# A nanobody against a Brevundimonas DUF3617 protein

The surface covered by this nanobody combined hydrophobic and aromatic side chains on the target's strands with loops bearing acidic residues and prolines. The target was a DUF3617 family protein, possibly a single domain of it, from an unclassified Brevundimonas.

Target sequence: MRFLPLMIAASGALALTACSQADRKDAGEPVEATASESGAPITTADFPSPRAGLWRTTTVRDGGEPEIETRCEGPAKPFETPEAMEGCTDTASRIPGGVRFDRKCMADGKPASLSITMTGDFKTRANMNMDYKATLPNGETVESSERGQSVYLGPCAAGQAPGVVEDGQE

Starting nanobody: EVQLVESGGGLVQPGGSLRLSCAASGGDTPLYSVGWFRQAPGKEREFVAAINSLVRMLAYADSVKGRFTISADNSKNTAYLQMNSLKPEDTAVYYCAKRRSPRKYDWGQGTLVTVSS

Here is the predicted structure of the unmutated complex.
Amino acid sequence: MRFLPLMIAASGALALTACSQADRKDAGEPVEATASESGAPITTADFPSPRAGLWRTTTVRDGGEPEIETRCEGPAKPFETPEAMEGCTDTASRIPGGVRFDRKCMADGKPASLSITMTGDFKTRANMNMDYKATLPNGETVESSERGQSVYLGPCAAGQAPGVVEDGQE
Amino acid sequence: EVQLVESGGGLVQPGGSLRLSCAASGGDTPLYSVGWFRQAPGKEREFVAAINSLVRMLAYADSVKGRFTISADNSKNTAYLQMNSLKPEDTAVYYCAKRRSPRKYDWGQGTLVTVSS
Repeated sequence: MRFLPLMIAASGALALTACSQADRKDAGEPVEATASESGAPITTADFPSPRAGLWRTTTVRDGGEPEIETRCEGPAKPFETPEAMEGCTDTASRIPGGVRFDRKCMADGKPASLSITMTGDFKTRANMNMDYKATLPNGETVESSERGQSVYLGPCAAGQAPGVVEDGQE
Repeated sequence: EVQLVESGGGLVQPGGSLRLSCAASGGDTPLYSVGWFRQAPGKEREFVAAINSLVRMLAYADSVKGRFTISADNSKNTAYLQMNSLKPEDTAVYYCAKRRSPRKYDWGQGTLVTVSS
């Protein structure tokens, strides 16, 4: 399907670009894990970034048909957090195998929430899941989900610019 | 059923800017989840940008990242697409769309953008 859902993660590209570790490189080597325990607080600067190279992502939205996209990932980029918004609370946390971002909002007196999980080693495999739920002003509830699985395919083709790769380009 | 009307298209030189608007009417629900799509002559319609204003999450096609900015004004039931650093490849009819369910969209009529010197 060429017309992707209007959810914020309309493609796996958003999820993968959000896996930057640039802050770690700029701040130098971490001395030790904050709090060193599984419950230590983190920020999105602690989120993983994909290995530079070619990745194939299979995405399933709302239990629908898989959508496959191959992408040349360039140098690591910071996780692209949602722009700050009054009435929302953002949290970042560690989970088994990765990290989680949660945004919980009240919009027009109704709750809306977004959850993103990122798991895997981000060198050979990466998973990104998104769950969205909101209560509209008329009382209806909307939900959406995205399940992305990415596999590293090797370096990008010589001279290939970062971005989505058309079929027949590898 | 909601009706979507795009506006703001036109002829612009490469490197120029345009701002598209998508106004919604005829529905009970404000415009919370909106996408922009485009179709160049002889090509399939492609995704450009999307916003979910309830959680303020944004998505962009790689070809427009850093040049285009999507936004929404829920009080005016209107979404916007700011297009900067326009290139001839951006020439297309631009459509806004509202997602009603996972695979159903309401579409506008489109607005033409031509980038030519």

Every structure and outcome here came from calculation, not measurement. Each variant was compared with its parent, the best design up to that point. Numbering runs sequentially along each chain and follows no antibody scheme.

## 1. Threonine in place of Gly35

Threonine in place of Gly35, in CDR1, had an essentially neutral predicted effect. Neither residue made steady contact with the target, so the added side chain gained nothing evident, although the pose shifted. The parent was kept.

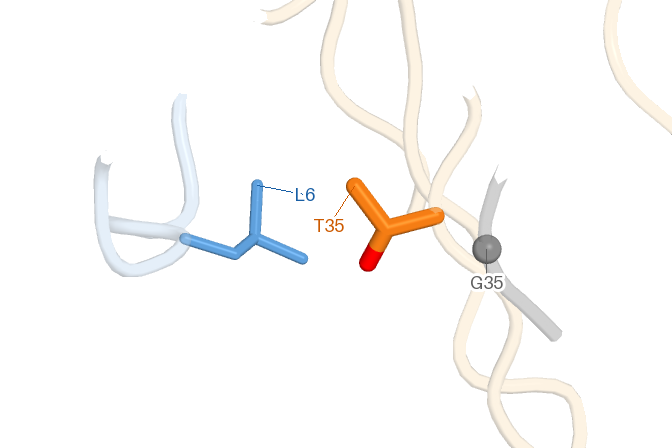
Threonine in place of Gly35 near target Leu6, with the old residue gray, the new one orange and the target blue. Here and below, any dashes link polar atoms that lie close in one sampled model; the text follows the consensus of the predictions, so the two can differ.

## 2. Tryptophan in place of Ala50 and Arg99

Tryptophans in place of Ala50 in CDR2 and Arg99 in CDR3 were disfavored by the calculation. Ala50 had no stable contact, but Arg99 had formed a salt bridge with target Asp62 and a hydrogen bond to target Ser144. The variant could not be placed reliably. Either the lost charge or the added bulk might have been responsible.

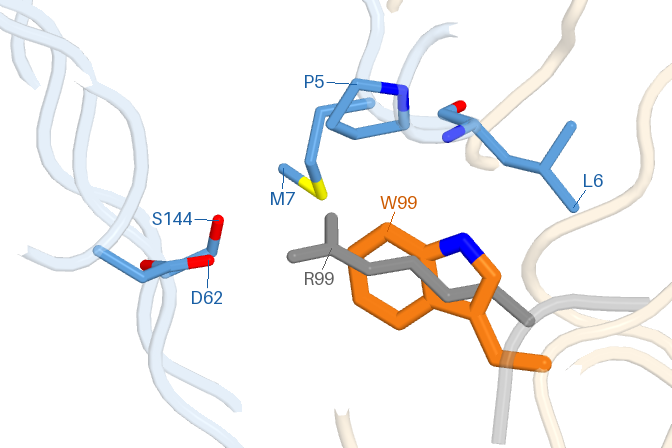
Tryptophan in place of Arg99, laid onto the parent's pose, near target Asp62 and Ser144.

## 3. Threonine in place of Ser33, alanine in place of Met57

The predicted effect of threonine in place of Ser33 in CDR1, with alanine in place of Met57 in CDR2, was negative. Ser33 had no lasting contact, whereas Met57 had rested against target Pro82 and Leu114. Alanine was perhaps too short for that hydrophobic patch, but the resulting pose was too uncertain to tell.

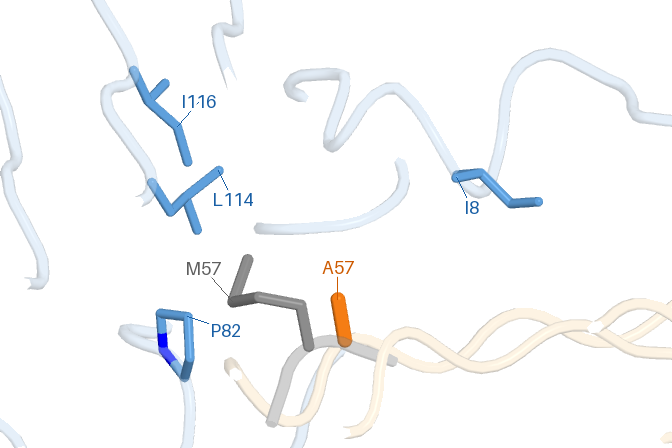
Alanine in place of Met57, with target Pro82 and Leu114.

## 4. Alanine in place of Met57, glutamine in place of Leu58

Alanine in place of Met57 and glutamine in place of Leu58, both in CDR2, were together predicted to diminish binding. Leu58 had only grazed target Leu14, and again no dependable pose emerged. The substitution shared with the previous variant suggested that position 57 needed hydrophobic bulk, though alanine was never tested there alone.

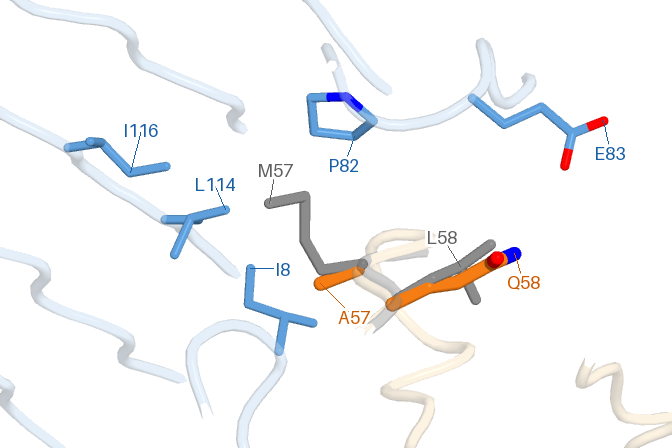
Alanine in place of Met57 and glutamine in place of Leu58, laid onto the parent's pose, near target Pro82 and Leu114.

## 5. Valine in place of Arg99

Valine in place of Arg99 was computed to be strongly unfavorable. Short and nonpolar, it could reproduce neither the salt bridge to target Asp62 nor the hydrogen bond to target Ser144, and the binder's placement became uncertain. This single substitution implied that arginine's reach and charge helped anchor CDR3, which also fitted the tryptophan result.

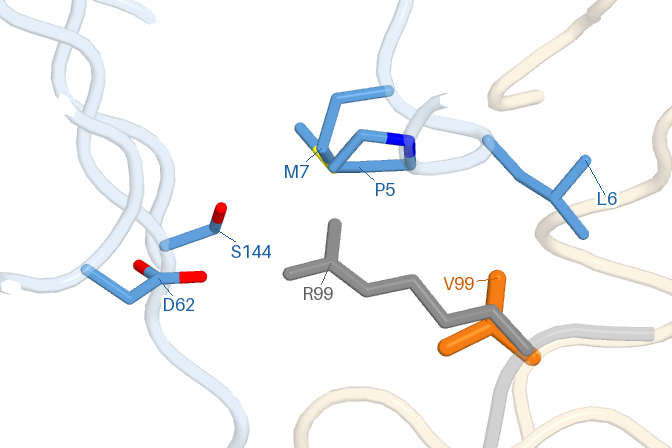
Valine in place of Arg99, laid onto the parent's pose, near target Asp62 and Ser144.

## 6. Leucine in place of Tyr105

Leucine in place of Tyr105, in CDR3, left predicted binding about unchanged. The tyrosine had lain against target Pro5 and Leu6, while in the shifted pose leucine had no steady partner. That packing therefore appeared dispensable. The parent stayed.

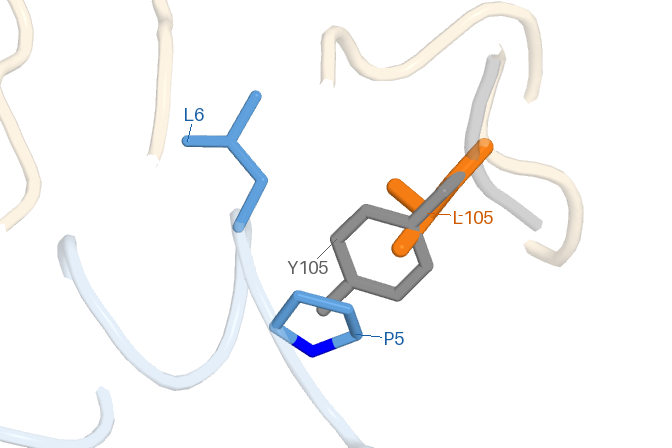
Leucine in place of Tyr105, with the old binder laid onto the new pose, near target Pro5 and Leu6.

## 7. Lysine in place of Val55, tryptophan in place of Tyr105

The calculation heavily disfavored lysine in place of Val55 in CDR2 combined with tryptophan in place of Tyr105. Val55 had nestled among target Ala112, Ser113, Leu114 and Tyr132, its backbone hydrogen-bonded to target Arg103. No trustworthy pose was found. Burying a charge in that largely nonpolar site was a plausible cause, although the tryptophan could have contributed.

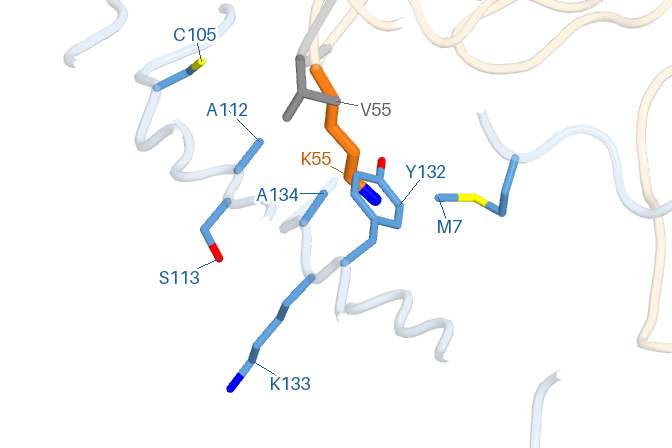
Lysine in place of Val55, laid onto the parent's pose, near target Ala112, Ser113 and Tyr132.

## 8. Leucine in place of Arg56, phenylalanine in place of Tyr105

Leucine in place of Arg56 in CDR2, with phenylalanine in place of Tyr105, had a large negative predicted effect. Arg56 had packed against target Glu83 and Met85 and formed a salt bridge with the glutamate. The variant's pose was unreliable. Since phenylalanine removed only a hydroxyl from a seemingly tolerant position, losing the arginine was the likelier explanation.

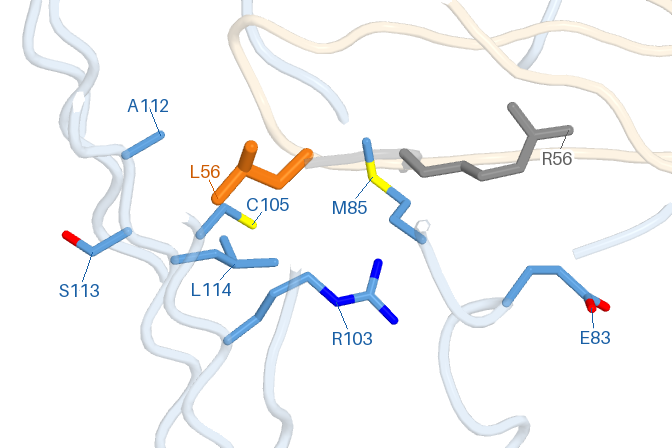
Leucine in place of Arg56, with target Glu83 and Met85.

## 9. Histidine in place of Tyr32

Histidine in place of Tyr32, in CDR1, was predicted to boost binding. Tyrosine had touched target Leu136 and Pro137, whereas histidine kept only the leucine contact as the pose moved. The smaller ring may have let the loop settle better, but the contacts did not explain the gain. This variant became the parent.

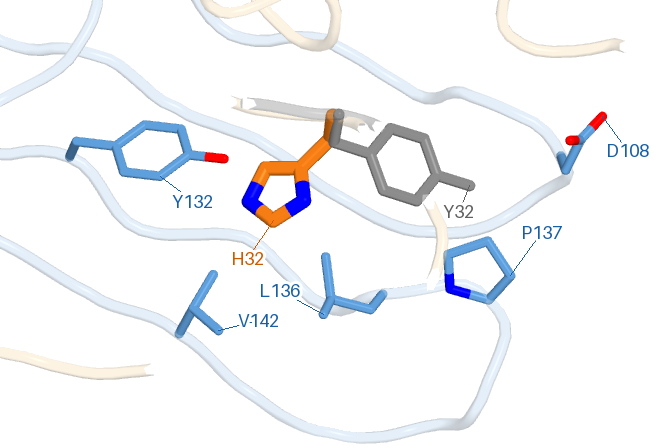
Histidine in place of Tyr32, with target Tyr132, Leu136 and Pro137.

## 10. Phenylalanine in place of Val34, glutamine in place of Arg56

Phenylalanine in place of Val34 in CDR1 and glutamine in place of Arg56 were jointly computed to be unfavorable. Neither residue at position 34 engaged the target steadily. Gln56 still met target Met85 and made a backbone hydrogen bond to target Arg103, but had no salt bridge to target Glu83. The pose shifted, and binder Asn52 lost its hydrogen bond to target Tyr132. The missing charge may have mattered, as may crowding within the nanobody by phenylalanine.

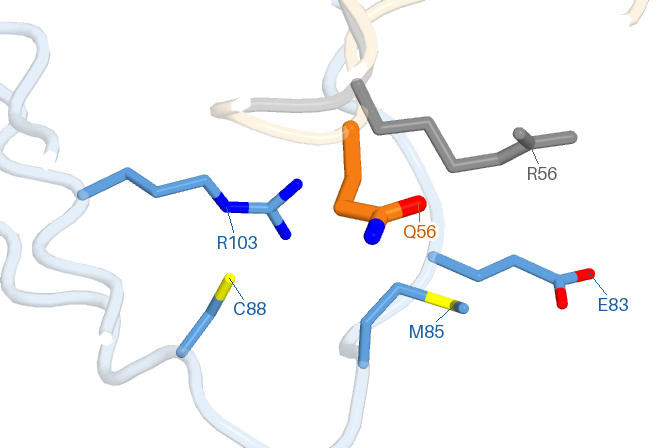
Glutamine in place of Arg56, with target Glu83, Met85 and Arg103.

## 11. Tyrosine in place of Pro30, leucine in place of Met57

With tyrosine in place of Pro30 in CDR1 and leucine in place of Met57, the predicted effect was strongly positive. Tyr30 retained proline's partners, target Leu136 and Pro137, perhaps covering them more fully. Leu57 stayed hydrophobic, keeping target Leu114 and exchanging target Pro82 for Ile8.

In the altered pose, binder His32 reached target Val142, and binder Arg99 hydrogen-bonded to the backbone of target Glu143. Binder Asp28 also approached target Glu140, a potentially repulsive pairing. Neither substitution could be credited separately, and both were carried forward.

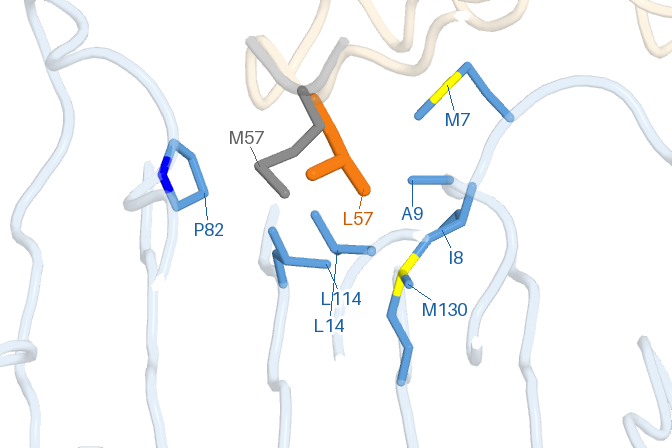
Leucine in place of Met57, with target Ile8, Pro82, Leu114 and Met130.

## 12. Lysine in place of Asn52, asparagine in place of Pro102

The calculation favored lysine in place of Asn52 in CDR2 together with asparagine in place of Pro102 in CDR3. Asn52 had both packed against and hydrogen-bonded to target Tyr132. The longer lysine preserved the packing and hydrogen-bonded to target Ser144 instead. Asn102 gave up proline's contact with target Asp62, but binder Arg103 moved against that aspartate as the pose adjusted. Either rearrangement might have helped, and both substitutions entered the parent.

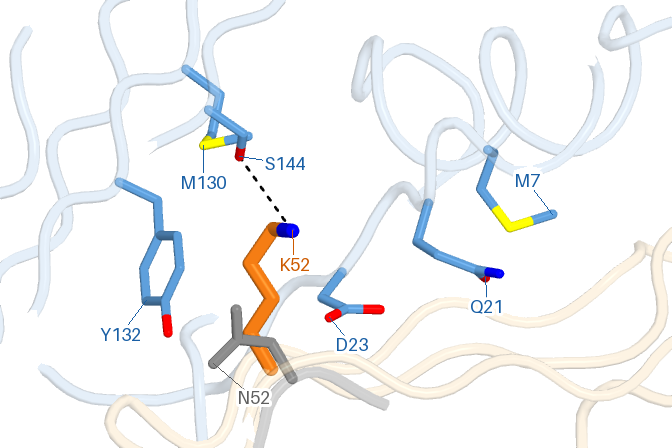
Lysine in place of Asn52, with target Met130, Tyr132 and Ser144.

## 13. Asparagine in place of Lys52, leucine in place of Arg56

Asparagine in place of Lys52, with leucine in place of Arg56, was predicted to diminish binding sharply. Asn52 still touched target Tyr132 but lacked lysine's bond to target Ser144, which binder Arg99 took up in the shifted pose. Leu56 kept the packing against target Glu83 and Met85 but lost the hydrogen bond that arginine now made to the backbone of target Ala84. Binder His32 also lost a hydrogen bond to target Tyr132. Retained packing apparently could not make up for these polar losses.

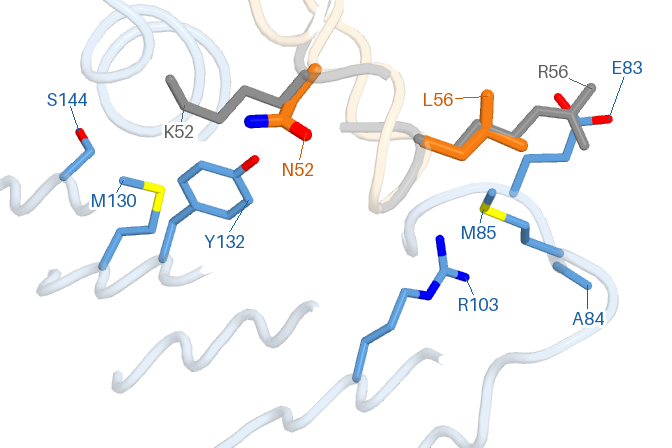
Leucine in place of Arg56 and asparagine in place of Lys52, with target Glu83, Ala84, Met85, Tyr132 and Ser144.

## 14. Arginine in place of Tyr105

Arginine in place of Tyr105 was computed to make little difference. In this parent the tyrosine no longer had a steady contact, and arginine merely brushed target Phe3 after a shift in pose. Position 105 again seemed peripheral, and the substitution was not retained.

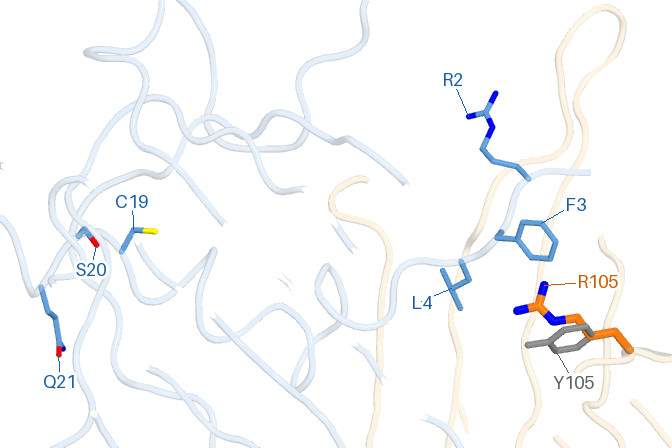
Arginine in place of Tyr105, with target Arg2, Phe3 and Leu4.

## 15. Proline in place of Ala50, tryptophan in place of Arg103

Proline in place of Ala50 and tryptophan in place of binder Arg103, in CDR3, were strongly disfavored by the calculation. Ala50 had no persistent contact, but the arginine had packed against target Asp62 and hydrogen-bonded to its backbone. No convincing pose remained. Tryptophan may have suited this acidic loop poorly, or proline may have distorted the nanobody's backbone.

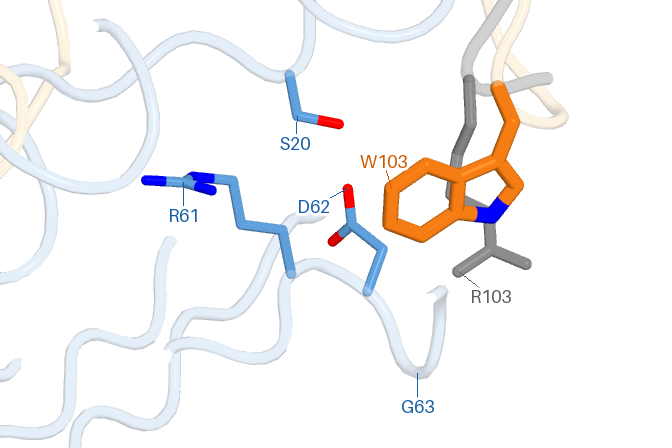
Tryptophan in place of binder Arg103, laid onto the parent's pose, near target Arg61, Asp62 and Gly63.

## The best design and what the target wanted

Variant 12 was the best overall, carrying Tyr30, His32, Lys52, Leu57 and Asn102. The calculation favored it greatly over the starting nanobody and modelled its interface with confidence.

Final nanobody: EVQLVESGGGLVQPGGSLRLSCAASGGDTYLHSVGWFRQAPGKEREFVAAIKSLVRLLAYADSVKGRFTISADNSKNTAYLQMNSLKPEDTAVYYCAKRRSNRKYDWGQGTLVTVSS

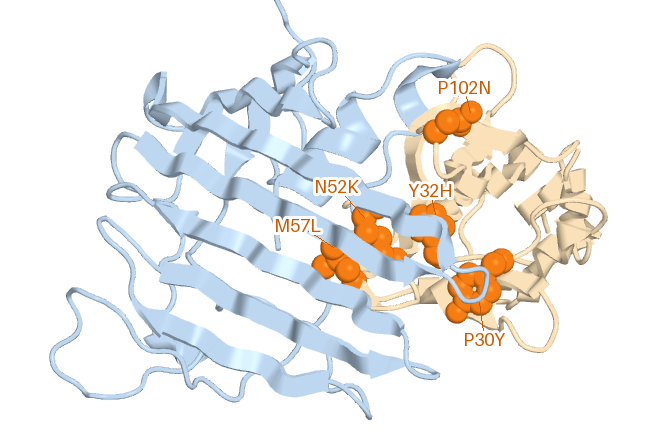
The final complex, with the target pale blue, the binder pale orange and the side chains that differ from the start as orange spheres.

The predictions favored a hydrophobic core in CDR2, with a compact Val55 against target Ala112, Leu114 and Tyr132, and Leu57 against target Leu114 and Met130. In CDR1 they favored the rings of Tyr30 and His32 around target Leu136, with the histidine also hydrogen-bonding to target Tyr132.

Around this core they favored long, basic side chains: binder Arg99 and Arg103 at target Asp62, binder Arg56 along target Glu83 to Met85, and binder Lys52 reaching target Ser144. Binder Ser101 hydrogen-bonded to target Glu140, and the framework's Asp62 paired with target Arg71, though neither was varied.

The clearest thing to avoid was losing Arg99. Paired substitutions also argued, less directly, against removing the arginines at binder positions 56 and 103, placing a charge at 55, shrinking 57 to alanine, or putting tryptophan or proline at 50. Positions 35 and 105 tolerated the single substitutions tried but offered no predicted gain.